The target is a BON domain-containing protein from the Rhizobium/Agrobacterium group.

Target sequence: MVFKAATFHGIAPTIESENAMRSALECEVANALAVAGGLDASDVTVTAVGQEIRLAGTVATSDEVRRASAVAEAMPGVRLVRNRILVG

Starting nanobody, numbered sequentially along its chain: QVQLVESGGGLVQAGGSLRLSCVVSGSVFNVRAMGWYRQAPGKQRELVAAIISGGDIVYVDSVKGRFTISKDNAKKTVYLQMNSLKPEDTADYFCNLKLLGPDVLFVWGQGTQVTVSS

The predicted pose of the binder on its target:
């Protein structure tokens, strides 16, 4: 569900509504990453823009970079994954 | 129209095994992900295992080594083999497909209950 009619102060329910939807999807993806096997996501940041999930931060191996994308792709509500995670 | 029907749930003692099946019917296109999710009473639904287009497979850490996801394209069926079951695996298990088209479509099954007694 997407709300677009509101503004920041007197008219900002749209921003808060979009943030609430984005926060829920971010939480679901972040939780899935936190409990995924073969992945240490403690330094991974998840940001949602609509149904697009953006991943950033660092992981130990290139396999983990790919696995983070796979976890996000598995989550209902995710249309597109942009993975900018680095191996560090 | 795509429909999913799960089966194979039931009551089993700890240490036992079950095999869940998810039969896919209808016109299936551009499958991006297929997987199993579970929800225990009072908890949020969680990813258990999924196969992503391209072949990558993911598992939640608590089931890794005990559960195996697989598919049979000829039978249009996704499986979850559950071994060494524990009481904490008790949940309603759902199959899901993520289809890509002009819009993203998520198709859920009705669920099949798994109860693991100690």
């Amino acid at each position: 569900m997407v709300f677009k009619a509101a503004t920041f102060h007197g008219i900002a329910p749209t921003i808060e509504s979009e943030n609430a939807m984005r926060s829920a999807l971010e939480c679901e993806v972040a939780n899935a990453l936190a409990v995924a096997g073969g992945l240490d996501a403690s330094d991974v940041t998840v940001t949602a823009v609509g149904q697009e999930i953006r991943l950033a931060g660092t992981v130990a191996t290139s396999d983990e970079v790919r696995r983070a994308s796979a976890v996000a792709e598995a989550m209902p509500g995710v249309r597109l994954v942009r993975n900018r995670i680095l191996v560090g | 129209q795509v429909q999913l029907v799960e089966s194979g749930g039931g009551l089993v003692q700890a240490g036992g095994s079950l095999r869940l099946s998810c039969v896919v019917s209808g016109s299936v296109f551009n499958v991006r992900a297929m997987g199993w999710y579970r929800q225990a009473p009072g908890k949020q639904r969680e990813l258990v295992a999924a196969i992503i287009s391209g072949g990558d497979i993911v598992y939640v850490d608590s089931v890794k080594g005990r559960f195996t996801i697989s598919k049979d394209n000829a039978k249009k069926t996704v499986y979850l083999q559950m071994n060494s079951l524990k009481p904490e695996d008790t949940a309603d298990y759902f199959c899901n497909l993520k289809l890509l088209g002009p819009d993203v479509l998520f198709v859920w099954g009705q669920g099949t209950q798994v109860t693991v007694s100690s």

All structures and effects on binding described here were computed, not measured.

The first mutant combined Lys98Arg and Gly101Asp in CDR3, and predicted affinity fell sharply. Lys98 had formed a salt bridge with target Glu73 and hydrogen bonds to the backbone of Glu73 and Val78, while Gly101 had no stable contact. The mutant could not be placed reliably, and the starting nanobody remained the working design.

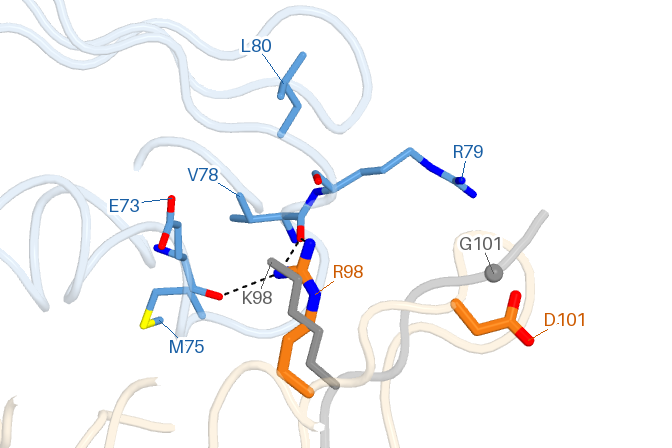
Lys98Arg and Gly101Asp near target Glu73, Val78 and Arg79, with old side chains gray, new ones orange and target residues blue. The close-ups each come from a single predicted structure, whose polar contacts are dashed; the description keeps to bonds found in a majority of the models.

With Asn96Tyr in CDR3, predicted affinity rose. Asparagine had only grazed target Pro76, whereas the longer tyrosine hydrogen-bonded to the backbone of Ala74, at the end of a target helix. The extra reach probably explained the gain, and Tyr96 was carried forward.

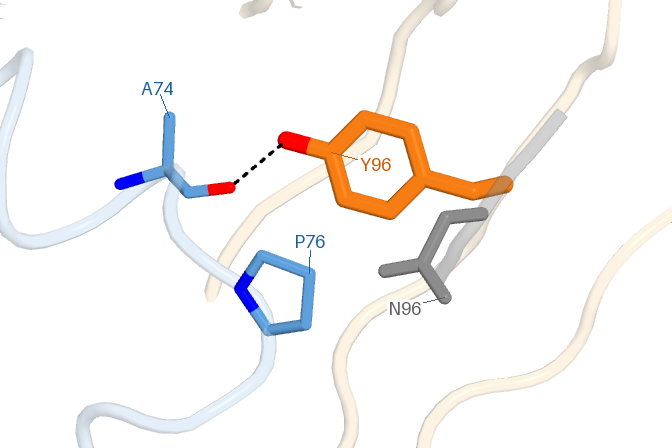
Asn96Tyr with target Ala74 and Pro76.

Ser53Gln in CDR2 left predicted affinity about the same. Neither side chain made a lasting contact with the target, and the mutation was set aside.

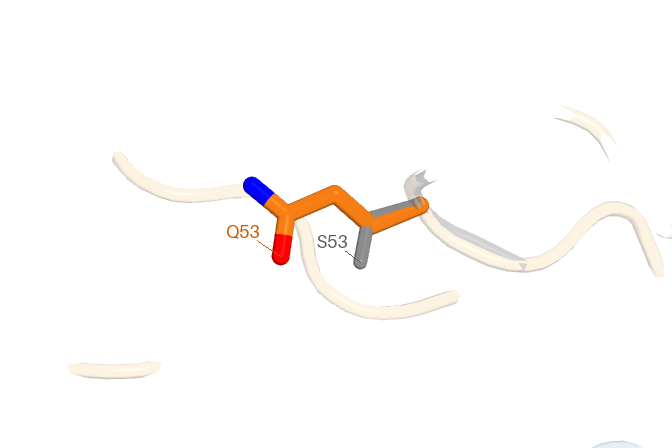
Ser53Gln, with no target residue close enough to draw.

Pairing Ser53Gln with Asp56Val, also in CDR2, gave a mutant predicted to bind far worse. Asp56 had lain against target Arg66 in a salt bridge, while valine touched only Ala70. Since Ser53Gln alone had been neutral, the lost charge pair was the likely cost in this setting.

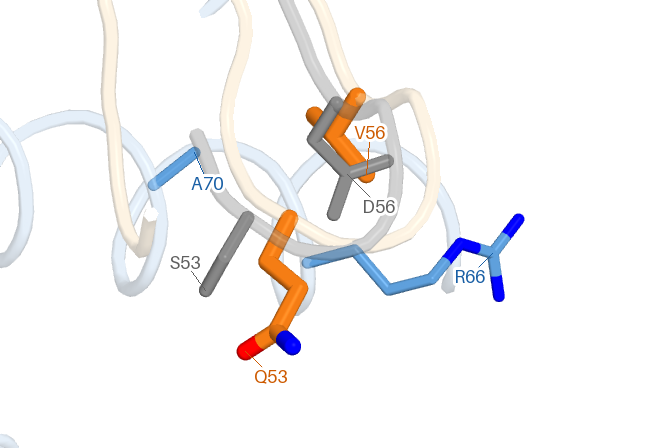
Asp56Val and Ser53Gln with target Arg66 and Ala70.

Arg32Asn in CDR1, together with Ile52Asp in CDR2, lowered predicted affinity steeply. Arg32 had formed a salt bridge with target Glu73, and Ile52 had covered Ala70, Glu73 and Ala74. No dependable pose emerged. Removing a positive charge and adding a negative one near Glu73 may both have hurt.

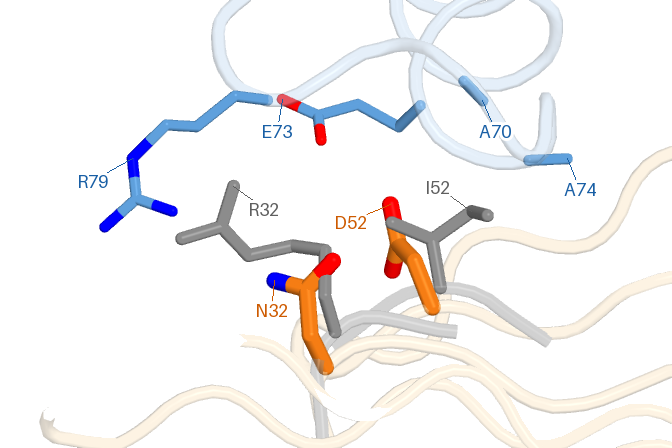
Ile52Asp and Arg32Asn laid onto the earlier pose, with target Ala70, Glu73 and Ala74.

The CDR2 mutant Ala50Leu was predicted to bind worse. Alanine had brushed target Ala74, and leucine merely brushed Ala74 and Met75. The nanobody shifted, gaining some contacts but losing those of its Leu47, Ile52 and Val58 with target Ala74, Glu73 and Ala70, respectively. Leucine was probably too large here.

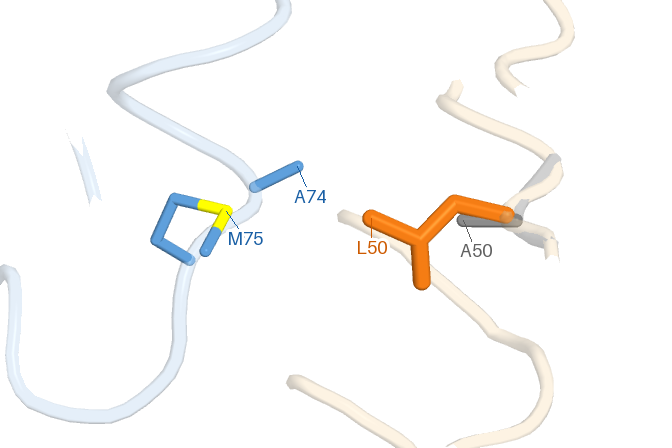
Ala50Leu with target Ala74 and Met75, the old binder laid onto the new pose.

When Lys98Arg was made alone, predicted affinity dropped sharply. In the working design, lysine hydrogen-bonded to the backbone of target Glu73, Met75 and Val78; with arginine, the pose was uncertain. Positive charge was therefore not enough. Lysine's compact ammonium group probably fitted among these carbonyls where a broad, flat guanidinium could not.

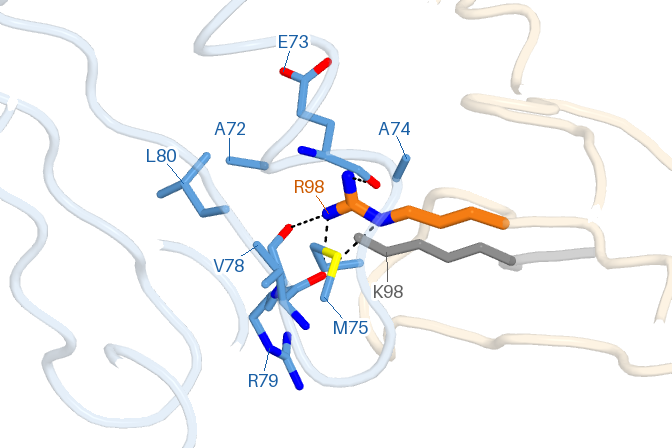
Lys98Arg with target Glu73, Met75 and Val78.

Predicted affinity fell with Tyr59Lys in CDR2 and Gly101Leu in CDR3. Position 59 kept its backbone hydrogen bond to target Gly37, but leucine lost the one that Gly101 had been making to target Arg79. The nanobody's Leu47 and Lys64 also lost contacts. Glycine's flexibility may have mattered, though the two mutations were not separated.

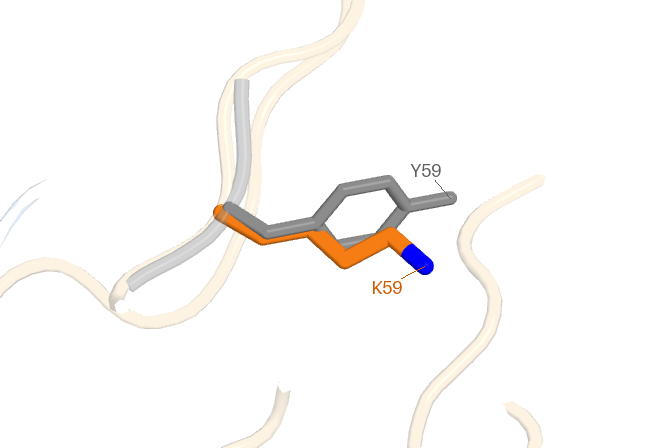
Tyr59Lys, with no target residue close enough to draw.

Val58Gln in CDR2 and Pro102Tyr in CDR3 together were predicted to bind much worse. Val58 had rested on target Ala70 and Val71, and Pro102 had lightly touched Arg79. The mutant had no trustworthy pose. A polar amide on that nonpolar helix face was one plausible cause, a bulky tyrosine in the loop another.

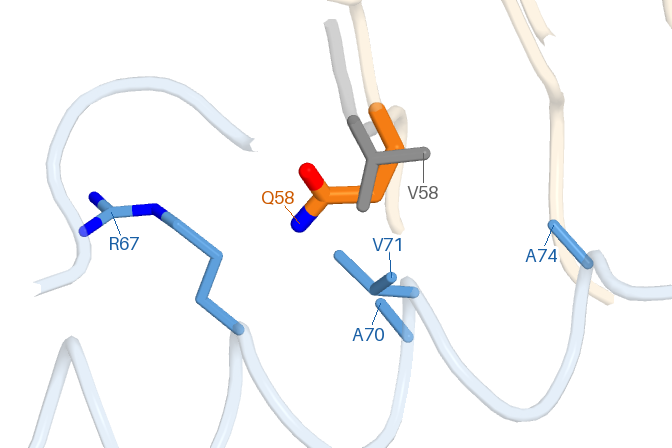
Val58Gln with target Arg67, Ala70 and Val71.

Combining Tyr59Ile with Phe106Trp in CDR3 reduced predicted affinity. The backbone bond to target Gly37 survived, and tryptophan covered target Met75, Pro76 and Gly77 as phenylalanine had. The nanobody's Leu100 gained a contact, while Leu47 and Lys64 lost theirs, as in the other Tyr59 mutant. This hinted that Tyr59 supported its neighbours.

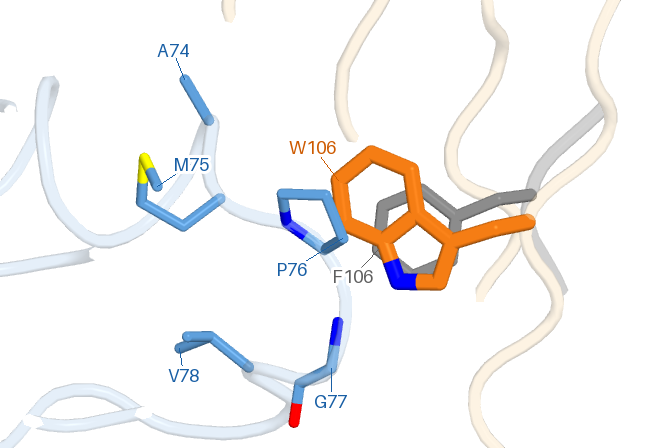
Phe106Trp with target Met75, Pro76 and Gly77.

A mutant carrying Arg32Gln and Ala33Ser in CDR1, plus Ser53Gln, was predicted to bind better. Gln32 lay against target Glu73 in place of the salt bridge, and Ser33 hydrogen-bonded to the Glu73 backbone, which alanine's methyl group could not do. Gln53 made no stable contact, and the nanobody's Tyr96 now leaned on target Ala74 without its hydrogen bond. The serine bond may have helped, but no variant isolated it. All three mutations entered the working design.

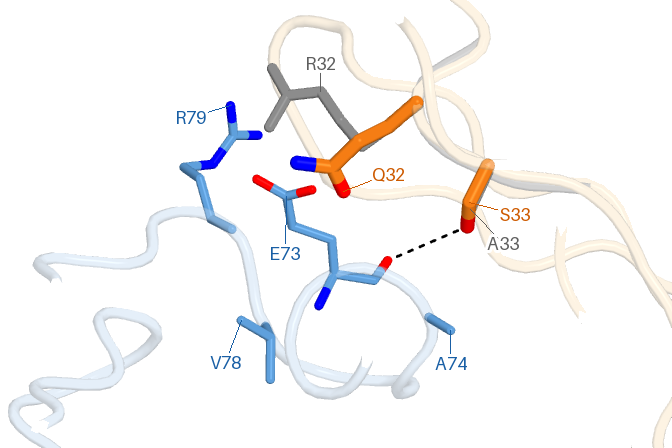
Arg32Gln and Ala33Ser with target Glu73 and Ala74.

Predicted affinity fell a long way with Ser33Arg and the CDR3 mutation Leu100Val. Ser33 had bonded to the backbone of target Glu73, while Leu100 had only skimmed Arg79. No reliable pose was found. Arginine may have been too large for a site so close to the helix.

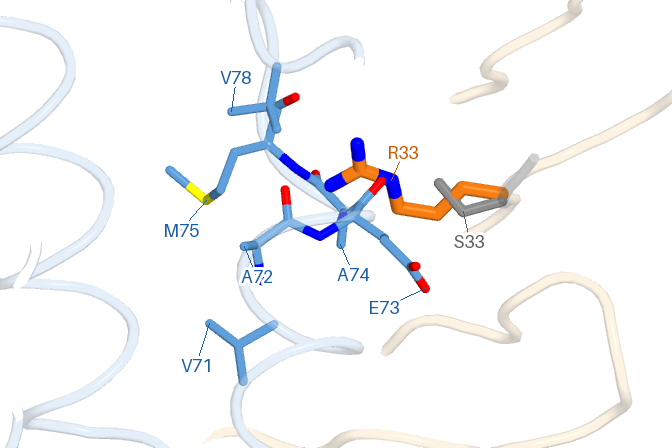
Ser33Arg laid onto the earlier pose, with target Glu73, Ala74 and Met75.

The CDR3 pair Pro102Asp and Phe106Leu was predicted to bind far worse. Aspartate kept proline's backbone hydrogen bond to target Arg79 but formed no salt bridge. Leucine touched target Pro76 but lost Met75, and the framework's Tyr37 lost its hydrogen bond to target Ala74, although other contacts appeared. Losing the aromatic surface or proline's rigidity could have been responsible.

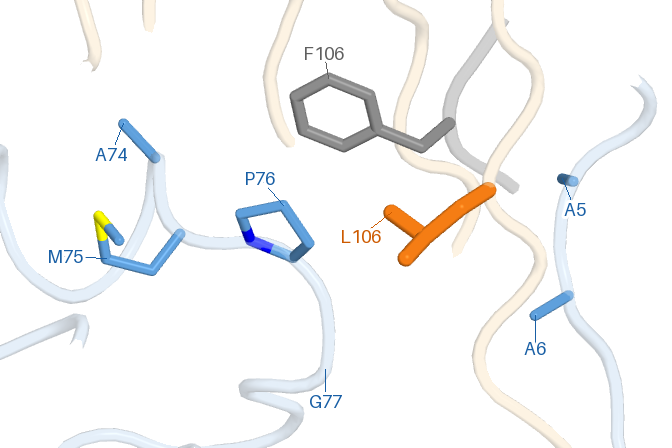
Phe106Leu with target Met75 and Pro76.

Ser33Asn, Ile52Val and the CDR3 mutation Val104Ala together brought a large fall in predicted affinity. Asn33 kept the bond to target Glu73, and Ala104 still touched Arg79, but Val52 reached only Ala70, losing Glu73. The nanobody's Lys98 also lost its bond to target Met75, and Gln32 and Tyr96 lost contacts. Several small losses may have added up.

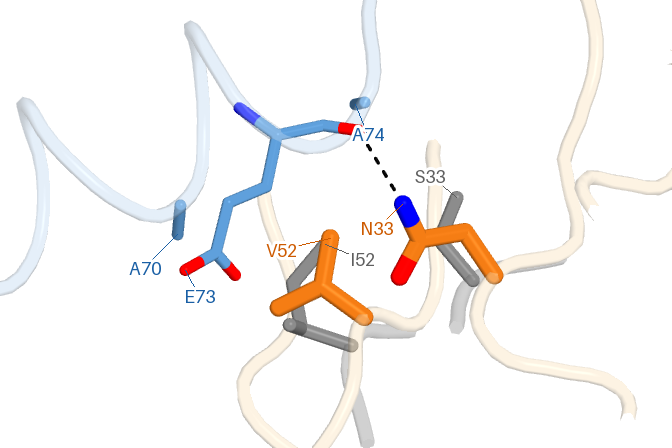
Ile52Val and Ser33Asn with target Ala70, Glu73 and Ala74.

With Ile52Gly and Asp56Val, predicted affinity rose. Glycine gave up most of isoleucine's contact, and Val56 traded the salt bridge for packing against target Arg66, Arg67 and Ala70. The nanobody's Gln53 now met target Glu73 and made a backbone hydrogen bond to it, while Ser33 exchanged its own bond for simple contact. Asp56Val had fared badly alongside Ile52, so removing that side chain perhaps let CDR2 settle closer to the helix, though CDR1 had also changed since then. Both mutations were kept.

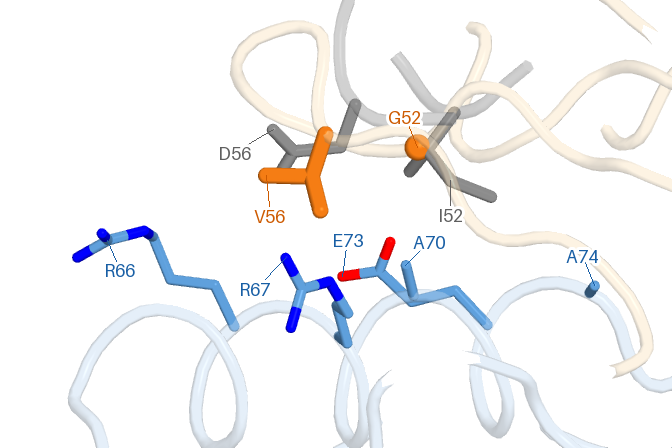
Asp56Val and Ile52Gly with target Arg66, Arg67, Ala70 and Glu73.

Ala50Val, Gln53Thr and Gly101Pro made little difference to predicted affinity. Val50 pressed against target Ala70 and Ala74, and Thr53 added a hydrogen bond to Glu73. However, Pro101, which has no backbone NH, lost the bond to target Arg79, and the nanobody's Val58 and Asp61 each lost a contact. Gains and losses may have cancelled, and the working design stayed as it was.

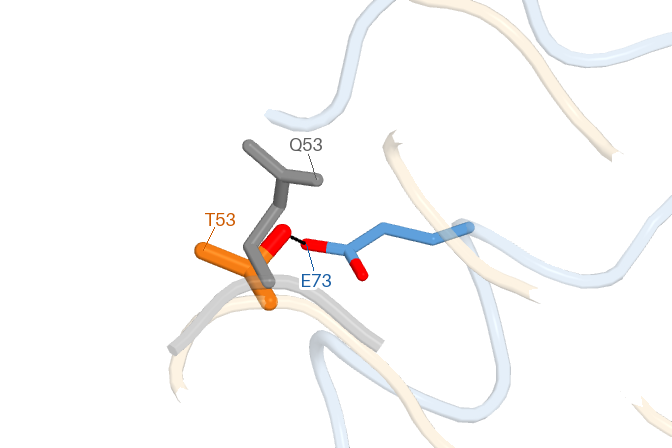
Gln53Thr with target Glu73.

Predicted affinity was also essentially unchanged by Gln32Lys. Despite its charge, lysine only grazed target Glu73, where glutamine had sat snugly, and the nanobody's Gln53 lost its contacts with that residue. The contacts did not explain why this cost so little. Gln32 was retained.

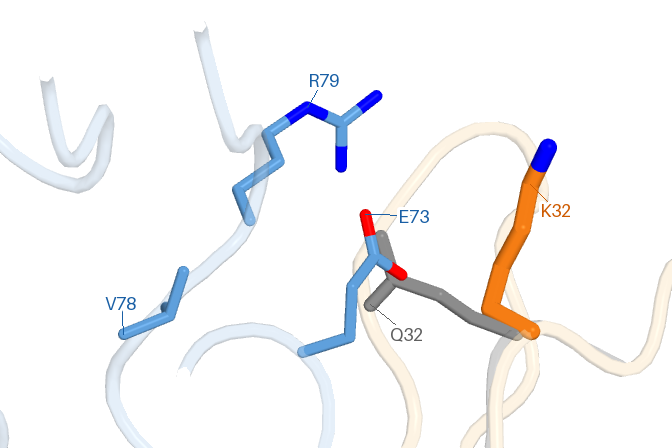
Gln32Lys with target Glu73, Val78 and Arg79.

The best design carried Arg32Gln, Ala33Ser, Ile52Gly, Ser53Gln, Asp56Val and Asn96Tyr. It had a confidently modelled interface and was predicted to bind far better than the starting nanobody.

Final sequence: QVQLVESGGGLVQAGGSLRLSCVVSGSVFNVQSMGWYRQAPGKQRELVAAIGQGGVIVYVDSVKGRFTISKDNAKKTVYLQMNSLKPEDTADYFCYLKLLGPDVLFVWGQGTQVTVSS

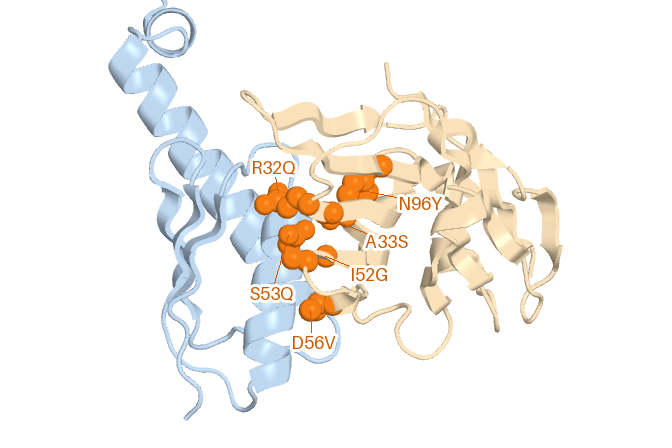
The final complex, with the target pale blue, the binder pale orange and the side chains that differ from the start as orange spheres.

Overall, the predictions favored a binder that gripped the end of the target helix and the loop after it. Lysine at binder position 98 bonded to the backbone of target Glu73, Met75 and Val78, with Tyr37 and Tyr96 meeting target Ala74 and Phe106 covering Met75 and Pro76. Along the helix, they favored valines at binder positions 56 and 58, with Val56 paying off in the company of Gly52. Uncharged polar residues at 32, 33 and 53 sufficed around target Glu73. Backbone hydrogen bonds secured the edges, from binder Tyr59 and Asp61 to target Gly37 and Val35, and from binder Gly101 and Pro102 to target Arg79.

The clearest things to avoid were arginine at 98, leucine at 50, and Val56 with Ile52 still in place. Arginine at 33, aspartate at 52, glutamine at 58 and replacements of Tyr59 or Phe106 were also disfavored, although only ever tested alongside other mutations.